Designing a Nanobody Against Cas2

The binder covers a largely hydrophobic patch of its target, running from a beta strand through a loop into a helix, with charged residues around the rim. The target is the CRISPR-associated endoribonuclease Cas2 from Chloroflexota, and the binder is a 118-residue nanobody. All structures and outcomes here are model predictions, and none comes from an experiment.

Target sequence: MRCLLIYDIPNDRARQKIADACLDYGLQRIQYSAFSGNLSRTHQRELMTEVKRRLGKNAGNIQLFTFPDDIWNARRVINQGESHE

Starting binder sequence: QVQLQESGGGLVQAGGSLRLSCAASGSIFDNDPMGWYRQAPGKEREFVAAIIGDFITVYADSVKGRFTISRDNAKNTVYLQMNSLKPEDTAVYYCAVFESDDPDDEYWGQGTQVTVSS

The two are predicted to dock like this:
Amino acid sequence: MRCLLIYDIPNDRARQKIADACLDYGLQRIQYSAFSGNLSRTHQRELMTEVKRRLGKNAGNIQLFTFPDDIWNARRVINQGESHE
Amino acid sequence: QVQLQESGGGLVQAGGSLRLSCAASGSIFDNDPMGWYRQAPGKEREFVAAIIGDFITVYADSVKGRFTISRDNAKNTVYLQMNSLKPEDTAVYYCAVFESDDPDDEYWGQGTQVTVSS
Repeated sequence: MRCLLIYDIPNDRARQKIADACLDYGLQRIQYSAFSGNLSRTHQRELMTEVKRRLGKNAGNIQLFTFPDDIWNARRVINQGESHE
Repeated sequence: QVQLQESGGGLVQAGGSLRLSCAASGSIFDNDPMGWYRQAPGKEREFVAAIIGDFITVYADSVKGRFTISRDNAKNTVYLQMNSLKPEDTAVYYCAVFESDDPDDEYWGQGTQVTVSS
């Protein structure tokens, strides 16, 4: 199952720690505050537990969407200029 | 424990329109990706359209520009507006939901028949 994790977190330290958790689980950054990759159900639950822990009491919104790869592969993409990291 | 019921199928002439509905019961509907798939006799089920959250829509190339997926979270319902129908669109249309936080990761409706006569 393809996962898309997106967030809006004002606190810089918390935001960095949550991005680090996404990378630790093997997700790839696709936008400044968006990560994507394939995770098992167990890893999805573990990741959401971990990002909640790292968010702590900071304000923020974190969403995880899970769907088949055929939905992911049907997305439209426009890239102009340089790659994002 | 999510139950899905499709409606709105039927017989229509080529070039016509139909609107399919998929009513969902259960929890966490407004966050879960939902989609439409279709299966013609003797063919594999194929992706048609999906909505992720309430803001990302995705379409198969064969229906892009003709079909529009939408969601009404107040009614727990997703819609598929099908315009400019072709005989190739003839199939059983299935609604699906893909729950993000539940051990049961997908639920399917029973399907509704769409028949497009030439």

Numbering runs sequentially along each chain, without an antibody scheme. At the start, binder P33 in CDR1 and I52 and F55 in CDR2 gather around target F65 and F67. Binder F47, A50 and V58 cover the helix bearing target I71 and A74, while framework Y37 hydrogen-bonds to target D70. In CDR3, F98 rests against target M1, P68 and I71, and the E99 backbone bonds to target R41. Each round applies changes to the working design, the best binder so far, and is judged against it.

Round 1. Q: Binder N31 in CDR1 grazes target Q63 and F65, and D102 in CDR3 grazes target R41. What does N31F+D102E do? A: Predicted affinity falls sharply, and the starting design stays. The variant cannot be placed reliably on the target, so contacts offer no explanation. A bulky ring may fit poorly at 31, but the two changes cannot be separated.

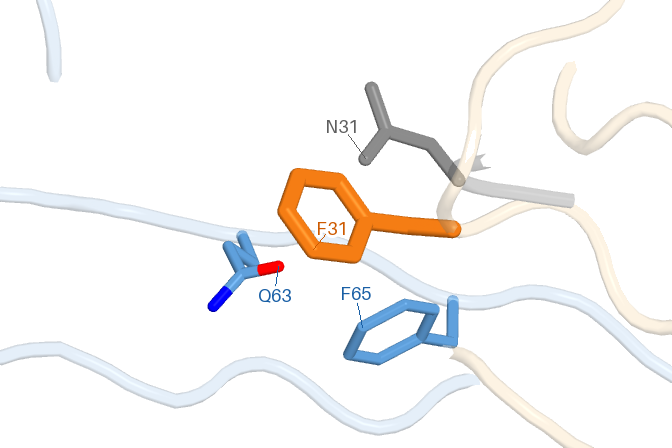
N31F near target Q63 and F65, with the old side chain gray, the new one orange and target residues blue. These views use one predicted model apiece and draw its polar contacts as dashes; a bond that most other predictions lack is treated as absent in the text.

Round 2. Q: Binder Y59 in CDR2 lies just within reach of target A74, as N31 does of target Q63 and F65. How does N31D+Y59F fare? A: It is a far poorer predicted binder. No dependable binding arrangement emerges, leaving it unclear whether the added negative charge or the missing hydroxyl matters more.

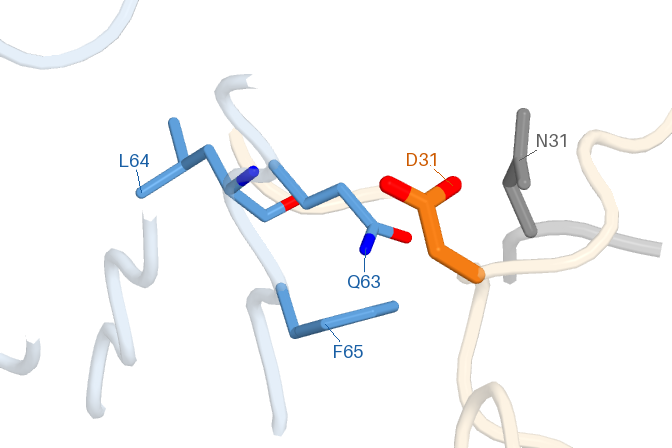
N31D beside target Q63, L64 and F65.

Round 3. Q: Binder P33 sits against target F65 and F67, and the E99 backbone bonds to target R41. What follows from P33T+E99L? A: Predicted affinity rises, and this becomes the working design. T33 keeps contact with target F67, and the L99 backbone bonds to target T66. Binder N31 gains a hydrogen bond to the target L64 backbone, I52 reaches target I71, and S100 meets target F65. Removing a rigid proline and a charge may let the loops settle along the strand, though neither change can be credited alone.

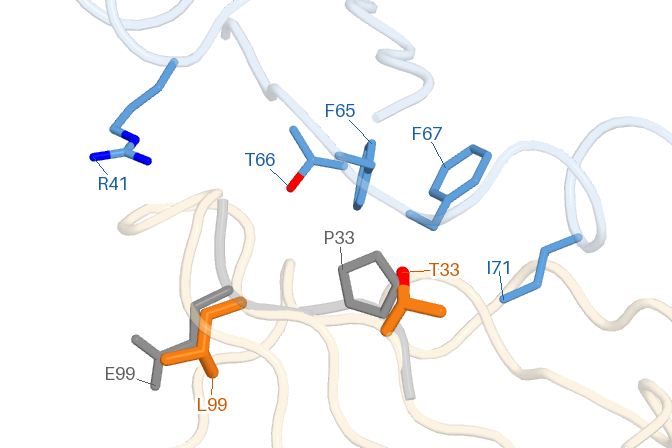
P33T+E99L with target R41, F65, T66, F67 and I71.

Round 4. Q: Binder G53 in CDR2 brushes target F65, while D104 in CDR3 has no lasting contact. Where does G53P+D104L lead? A: The variant is far inferior by the score. P53 presses on target F65, L104 skims target R41 and V58 reaches target R75. However, binder N31 and S100 lose their hydrogen bonds to the backbone of target L64 and T66, and S100 leaves target F65. The new packing probably cannot repay those losses.

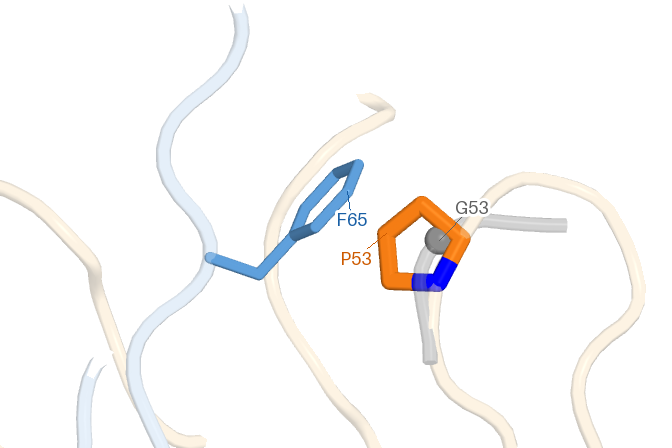
G53P next to target F65.

Round 5. Q: Binder F98 lies against target M1, P68 and I71, while S100 touches target F65 and bonds to the T66 backbone. What comes of F98L+S100I? A: Predicted affinity falls steeply. No credible complex forms in the model, perhaps because CDR3 gives up an aromatic ring and a hydrogen-bonding hydroxyl together.

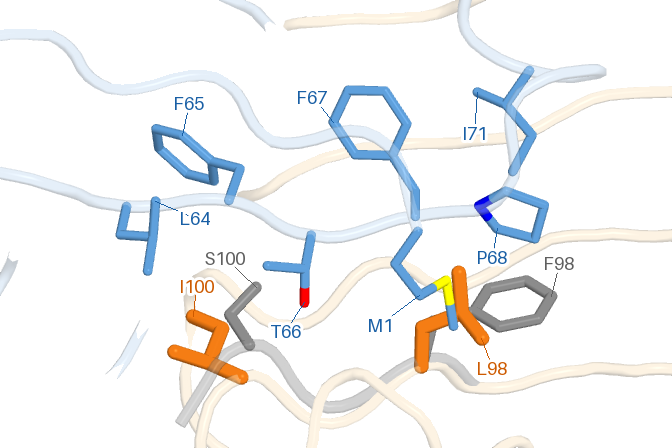
F98L+S100I among target M1, F65, T66, P68 and I71.

Round 6. Q: Binder Y59 only skims target A74, whereas F98 nestles among target M1, P68 and I71. How does Y59F+F98M compare? A: This is a much poorer predicted binder, and its placement is uncertain. Flexible methionine may be a poor substitute for a flat ring, but Y59F also appears in round 2 and could contribute.

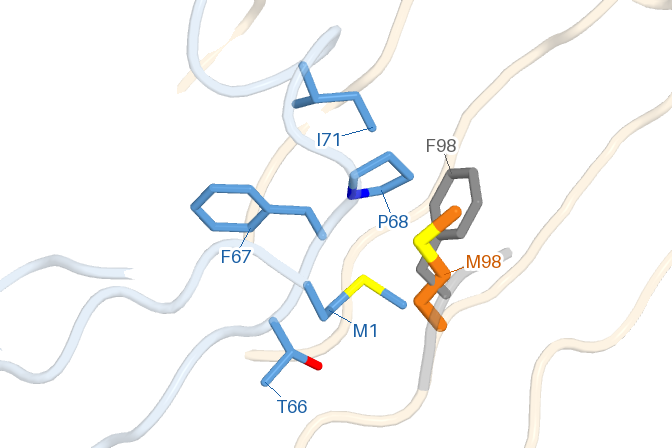
F98M with target M1, F67, P68 and I71.

Round 7. Q: Binder T33 rests on target F67, and P103 in CDR3 lightly touches target R41. What happens with T33L+P103L? A: By the score it is greatly inferior, and there is no trustworthy structure to inspect. Leucine might crowd position 33, or losing proline might reshape CDR3.

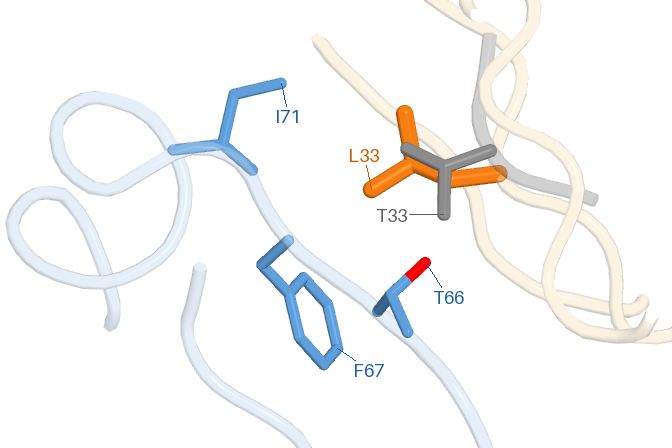
T33L near target T66, F67 and I71.

Round 8. Q: The binder's L99 backbone bonds to target T66, and P103 grazes target R41. What is the effect of L99Y+P103L? A: Predicted affinity holds about level, so the working design stays. The Y99 backbone bonds to target R41 instead, and L103 brushes target R41 and R45. Position 99 may tolerate the swap because it works through its main chain. Since P103L is tolerated here, T33L becomes the likelier problem in round 7.

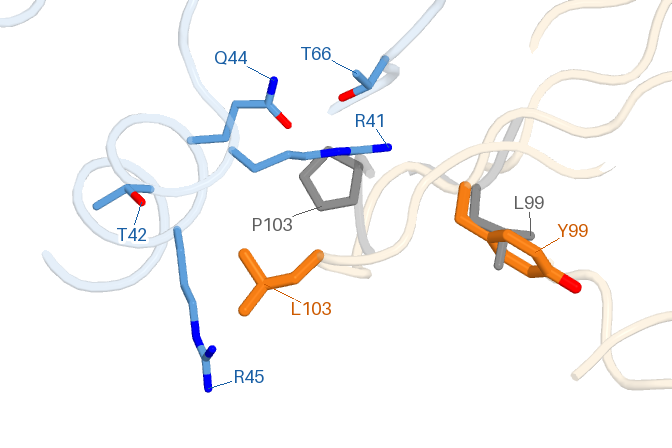
L99Y+P103L with target R41, Q44, R45 and T66.

Round 9. Q: Neither D102 nor D105 in the binder's CDR3 now holds a steady target contact. What does D102G+D105S bring? A: It is a better predicted binder, and both changes are carried forward. S105 lies against target R41, which also gains hydrogen bonds from the backbones of binder D101, G102 and D104. Binder F98 trades target M1 for F67, and S100 loses its hold on target F65 and T66. Removing acids near an arginine may seem unpromising, but the smaller residues plausibly let the loop curl its carbonyls around that charge.

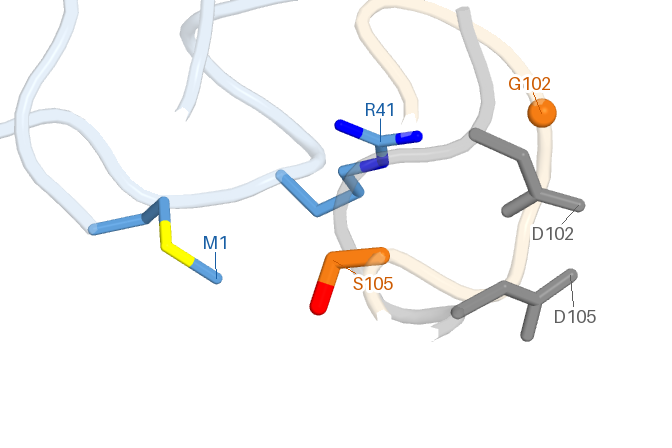
D102G+D105S with target M1 and R41.

Round 10. Q: Binder G53 is at the edge of target F65, and S105 leans on target R41. How does G53N+S105R turn out? A: Predicted affinity falls a long way. N53 still only grazes target F65, R105 finds no stable partner, and binder F55 leaves target F65. Binder D101 and D104 lose their bonds to target R41, although S100 gains bonds to target R41 and T66. A long positive side chain near R41 may unsettle the loop, and a disturbed CDR2 could add to the cost.

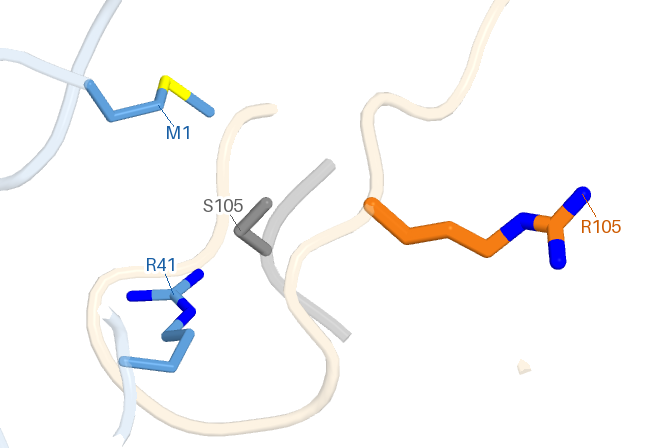
S105R near target M1 and R41.

Round 11. Q: Binder I52 contacts target F65, F67 and I71, and F98 contacts target F67, P68 and I71. What results from I52R+F98Y? A: The pair is far inferior by the score and yields no convincing placement. Burying arginine in a hydrophobic patch is a plausible cause, though the tyrosine cannot be excluded.

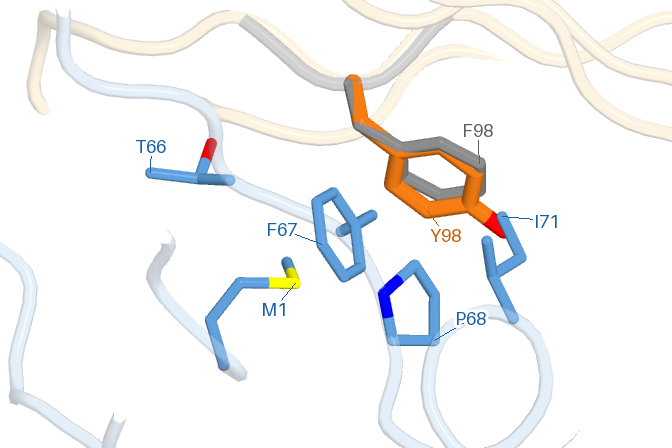
F98Y among target M1, F67, P68 and I71.

Round 12. Q: Binder D30 in CDR1 has no regular target contact, and the D101 backbone bonds to target R41. What does D30S+D101E do? A: Predicted affinity is essentially unchanged, and neither change is kept. S30 remains unengaged and E101 keeps the bond, as suits a main-chain interaction. Binder N31 loses its bond to target L64 with no evident net cost.

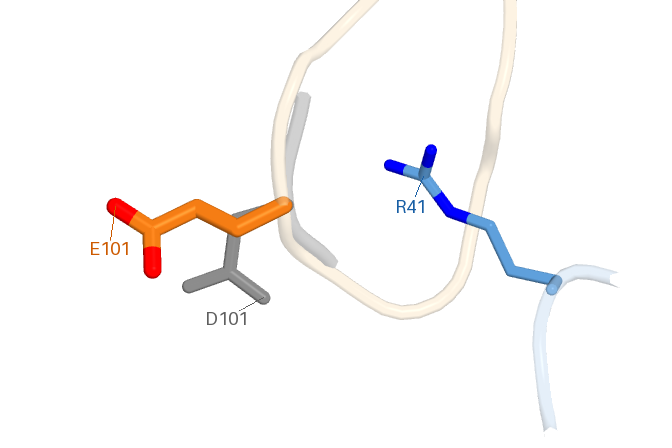
D101E beside target R41.

Round 13. Q: Binder S100 lightly touches target R41, Q44, L64 and T66, and the D101 backbone bonds to target R41. How does S100V+D101E fare? A: It roughly ties with the working design, which stays. V100 fits against target L64, F65 and T66, both new residues bond to target R41 through their backbones, and V58 reaches target I71. Binder L99 loses its bond to target T66, which may offset the gains.

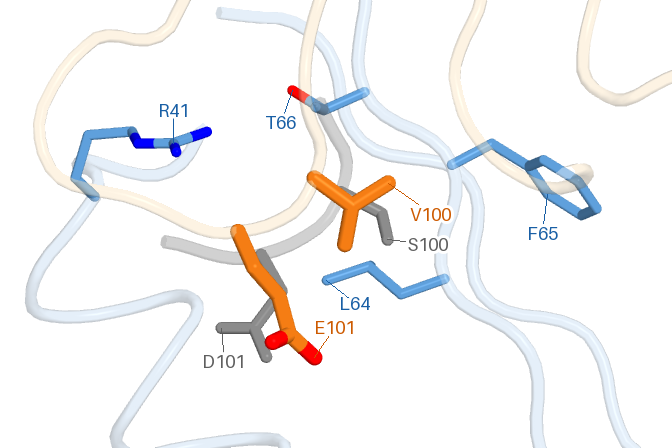
S100V+D101E with target R41, L64, F65 and T66.

Round 14. Q: Binder F29 in CDR1 makes no lasting contact, and S100 skims target R41, Q44, L64 and T66. What about F29S+S100V? A: It is neither a better nor a poorer predicted binder, and is set aside. S29 stays unengaged, while V100 meets target L64 and F65 and makes a backbone bond to R41. Binder L99, D101 and D104 lose backbone bonds to the target, again suggesting an even trade.

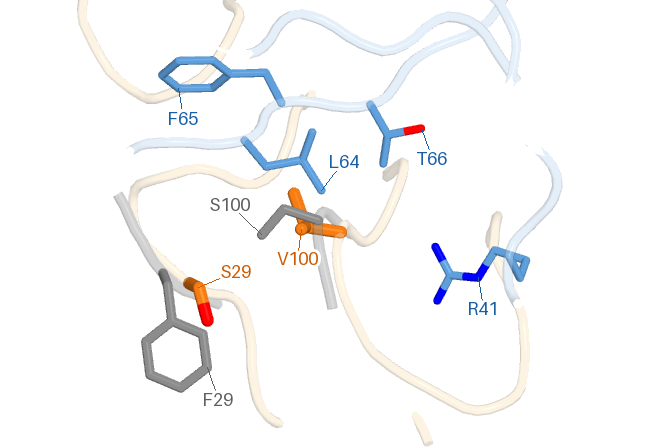
F29S+S100V with target R41, L64, F65 and T66.

Round 15. Q: Binder N31 bonds to the target L64 backbone and rests on F65, while F98 touches target F67, P68 and I71. What follows from N31I+F98Y? A: Predicted affinity falls. I31 has no steady contact and binder L99 loses its bond to target T66, although Y98 keeps the ring's contacts and adds T66. The lost hydrogen bonds may outweigh extra packing here and from binder D32, V58 and S100. Because Y98 can still be placed, suspicion in round 11 shifts toward I52R.

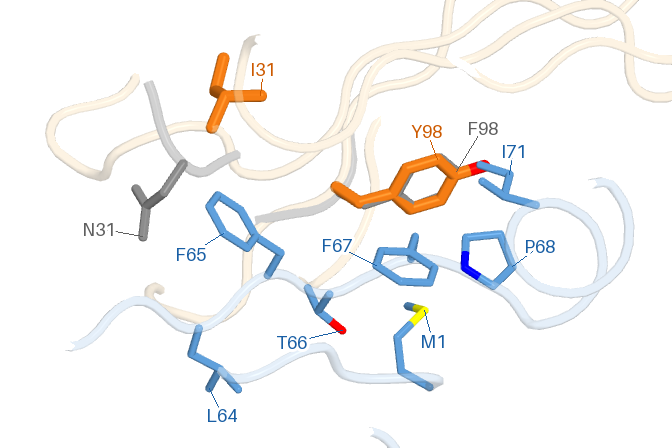
N31I+F98Y with target L64, F65, T66, F67, P68 and I71.

Round 16. Q: Binder N31 engages target L64 and F65, and E106 in CDR3 just reaches target M1. Where does N31V+E106R land? A: About level by the score, so the working design stands. V31 lies against target Q63 and F65, perhaps replacing the hydrogen bond with hydrophobic contact, and R106 only brushes target M1 and P68. Target R41 gains a backbone bond from binder S100 and loses one from D104.

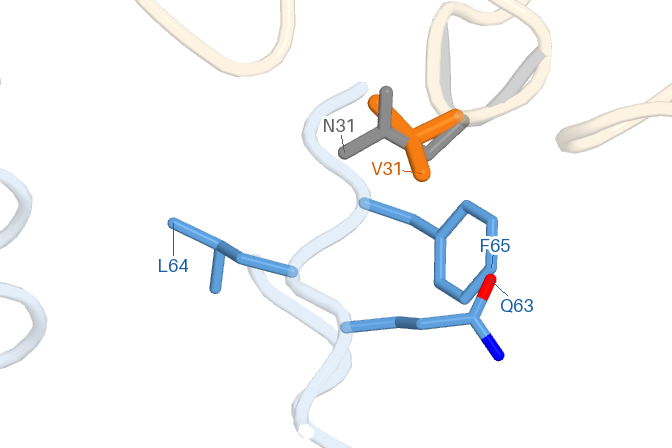
N31V beside target Q63, L64 and F65.

Round 17. Q: Binder F98 sits among target F67, P68 and I71, and the G102 backbone bonds to target R41. What comes of F98K+G102M? A: A far poorer predicted binder results, with no reliable position on the target. Lysine probably suits the hydrophobic site badly, and methionine may resist a turn that glycine allows.

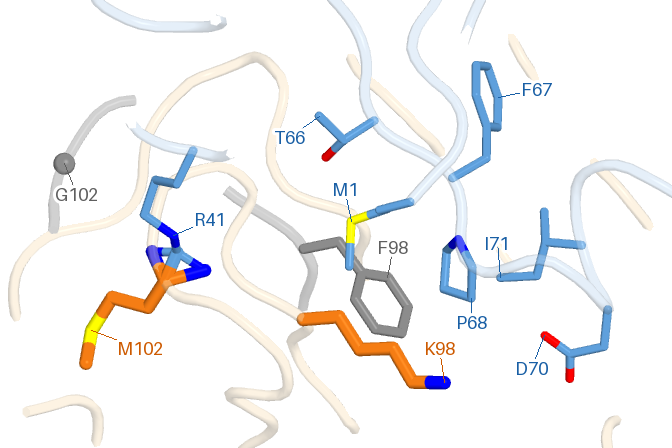
F98K+G102M with target R41, F67, P68, D70 and I71.

Round 18. Q: With binder N31 on target L64 and F65, and F98 on target F67, P68 and I71, what does N31Y+F98M do? A: Predicted affinity falls heavily. Y31 touches target F65 without the L64 bond, and M98 misses target I71. Binder L99 loses its bond to target T66, while S100 gains one to target R41. A looser fit on both strand and helix is the likely reason.

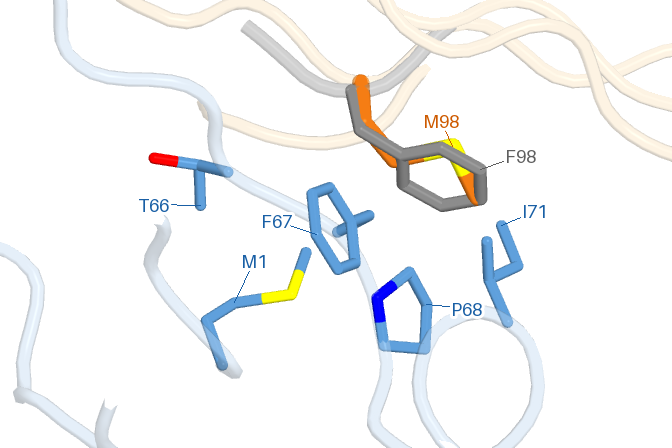
F98M near target M1, F67, P68 and I71.

Round 19. Q: Binder I52 spans target F65, F67 and I71, and the D101 backbone bonds to target R41. How does I52L+D101E compare? A: It is inferior by the score. E101 keeps its bond, but L52 holds only target F67, even as binder V58 picks up target I71. D101E is tolerated in rounds 12 and 13, so leucine's different branching is the likelier cause.

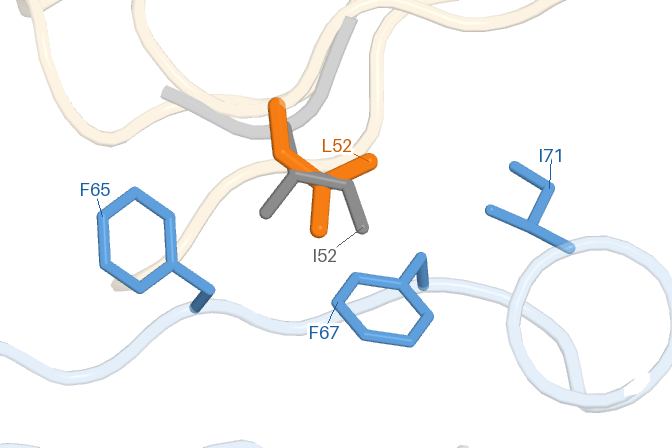
I52L with target F65, F67 and I71.

The best design overall is the one from round 9, carrying P33T+E99L+D102G+D105S. It is a far better predicted binder than the starting design, and its interface is modelled with moderate confidence.

Final binder sequence: QVQLQESGGGLVQAGGSLRLSCAASGSIFDNDTMGWYRQAPGKEREFVAAIIGDFITVYADSVKGRFTISRDNAKNTVYLQMNSLKPEDTAVYYCAVFLSDGPDSEYWGQGTQVTVSS

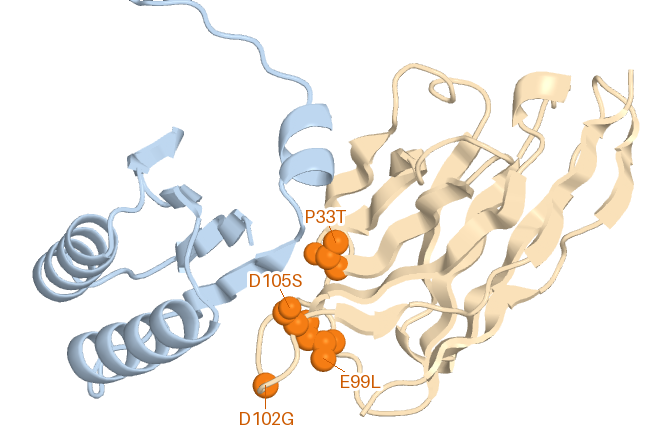
The final complex, with the target pale blue, the binder pale orange and side chains that differ from the start as orange spheres.

Against this target, the predictions favor a closely fitted hydrophobic center. Binder I52 spans target F65, F67 and I71, and the F98 ring covers target F67, P68 and I71. Every variant replacing either is a poorer predicted binder, though each carries a second change. Binder F47, A50, F55 and V58 extend the packing and Y37 bonds to target D70, but these positions are untested. Along the strand, compact side chains appear to suit the binder: threonine at 33, and asparagine or valine at 31.

At the rim, the predictions favor a CDR3 that offers its backbone to target R41 and T66, through binder positions 99, 101, 102 and 104, with small glycine and serine at 102 and 105. Side chains at 99, 100, 101 and 103 show some latitude. As far as paired changes can tell, the predictions argue against charge or altered shape at binder 52 and 98, large rings or aspartate at 31, leucine at 33, replacing G53 or Y59, and long side chains at 102 or 105.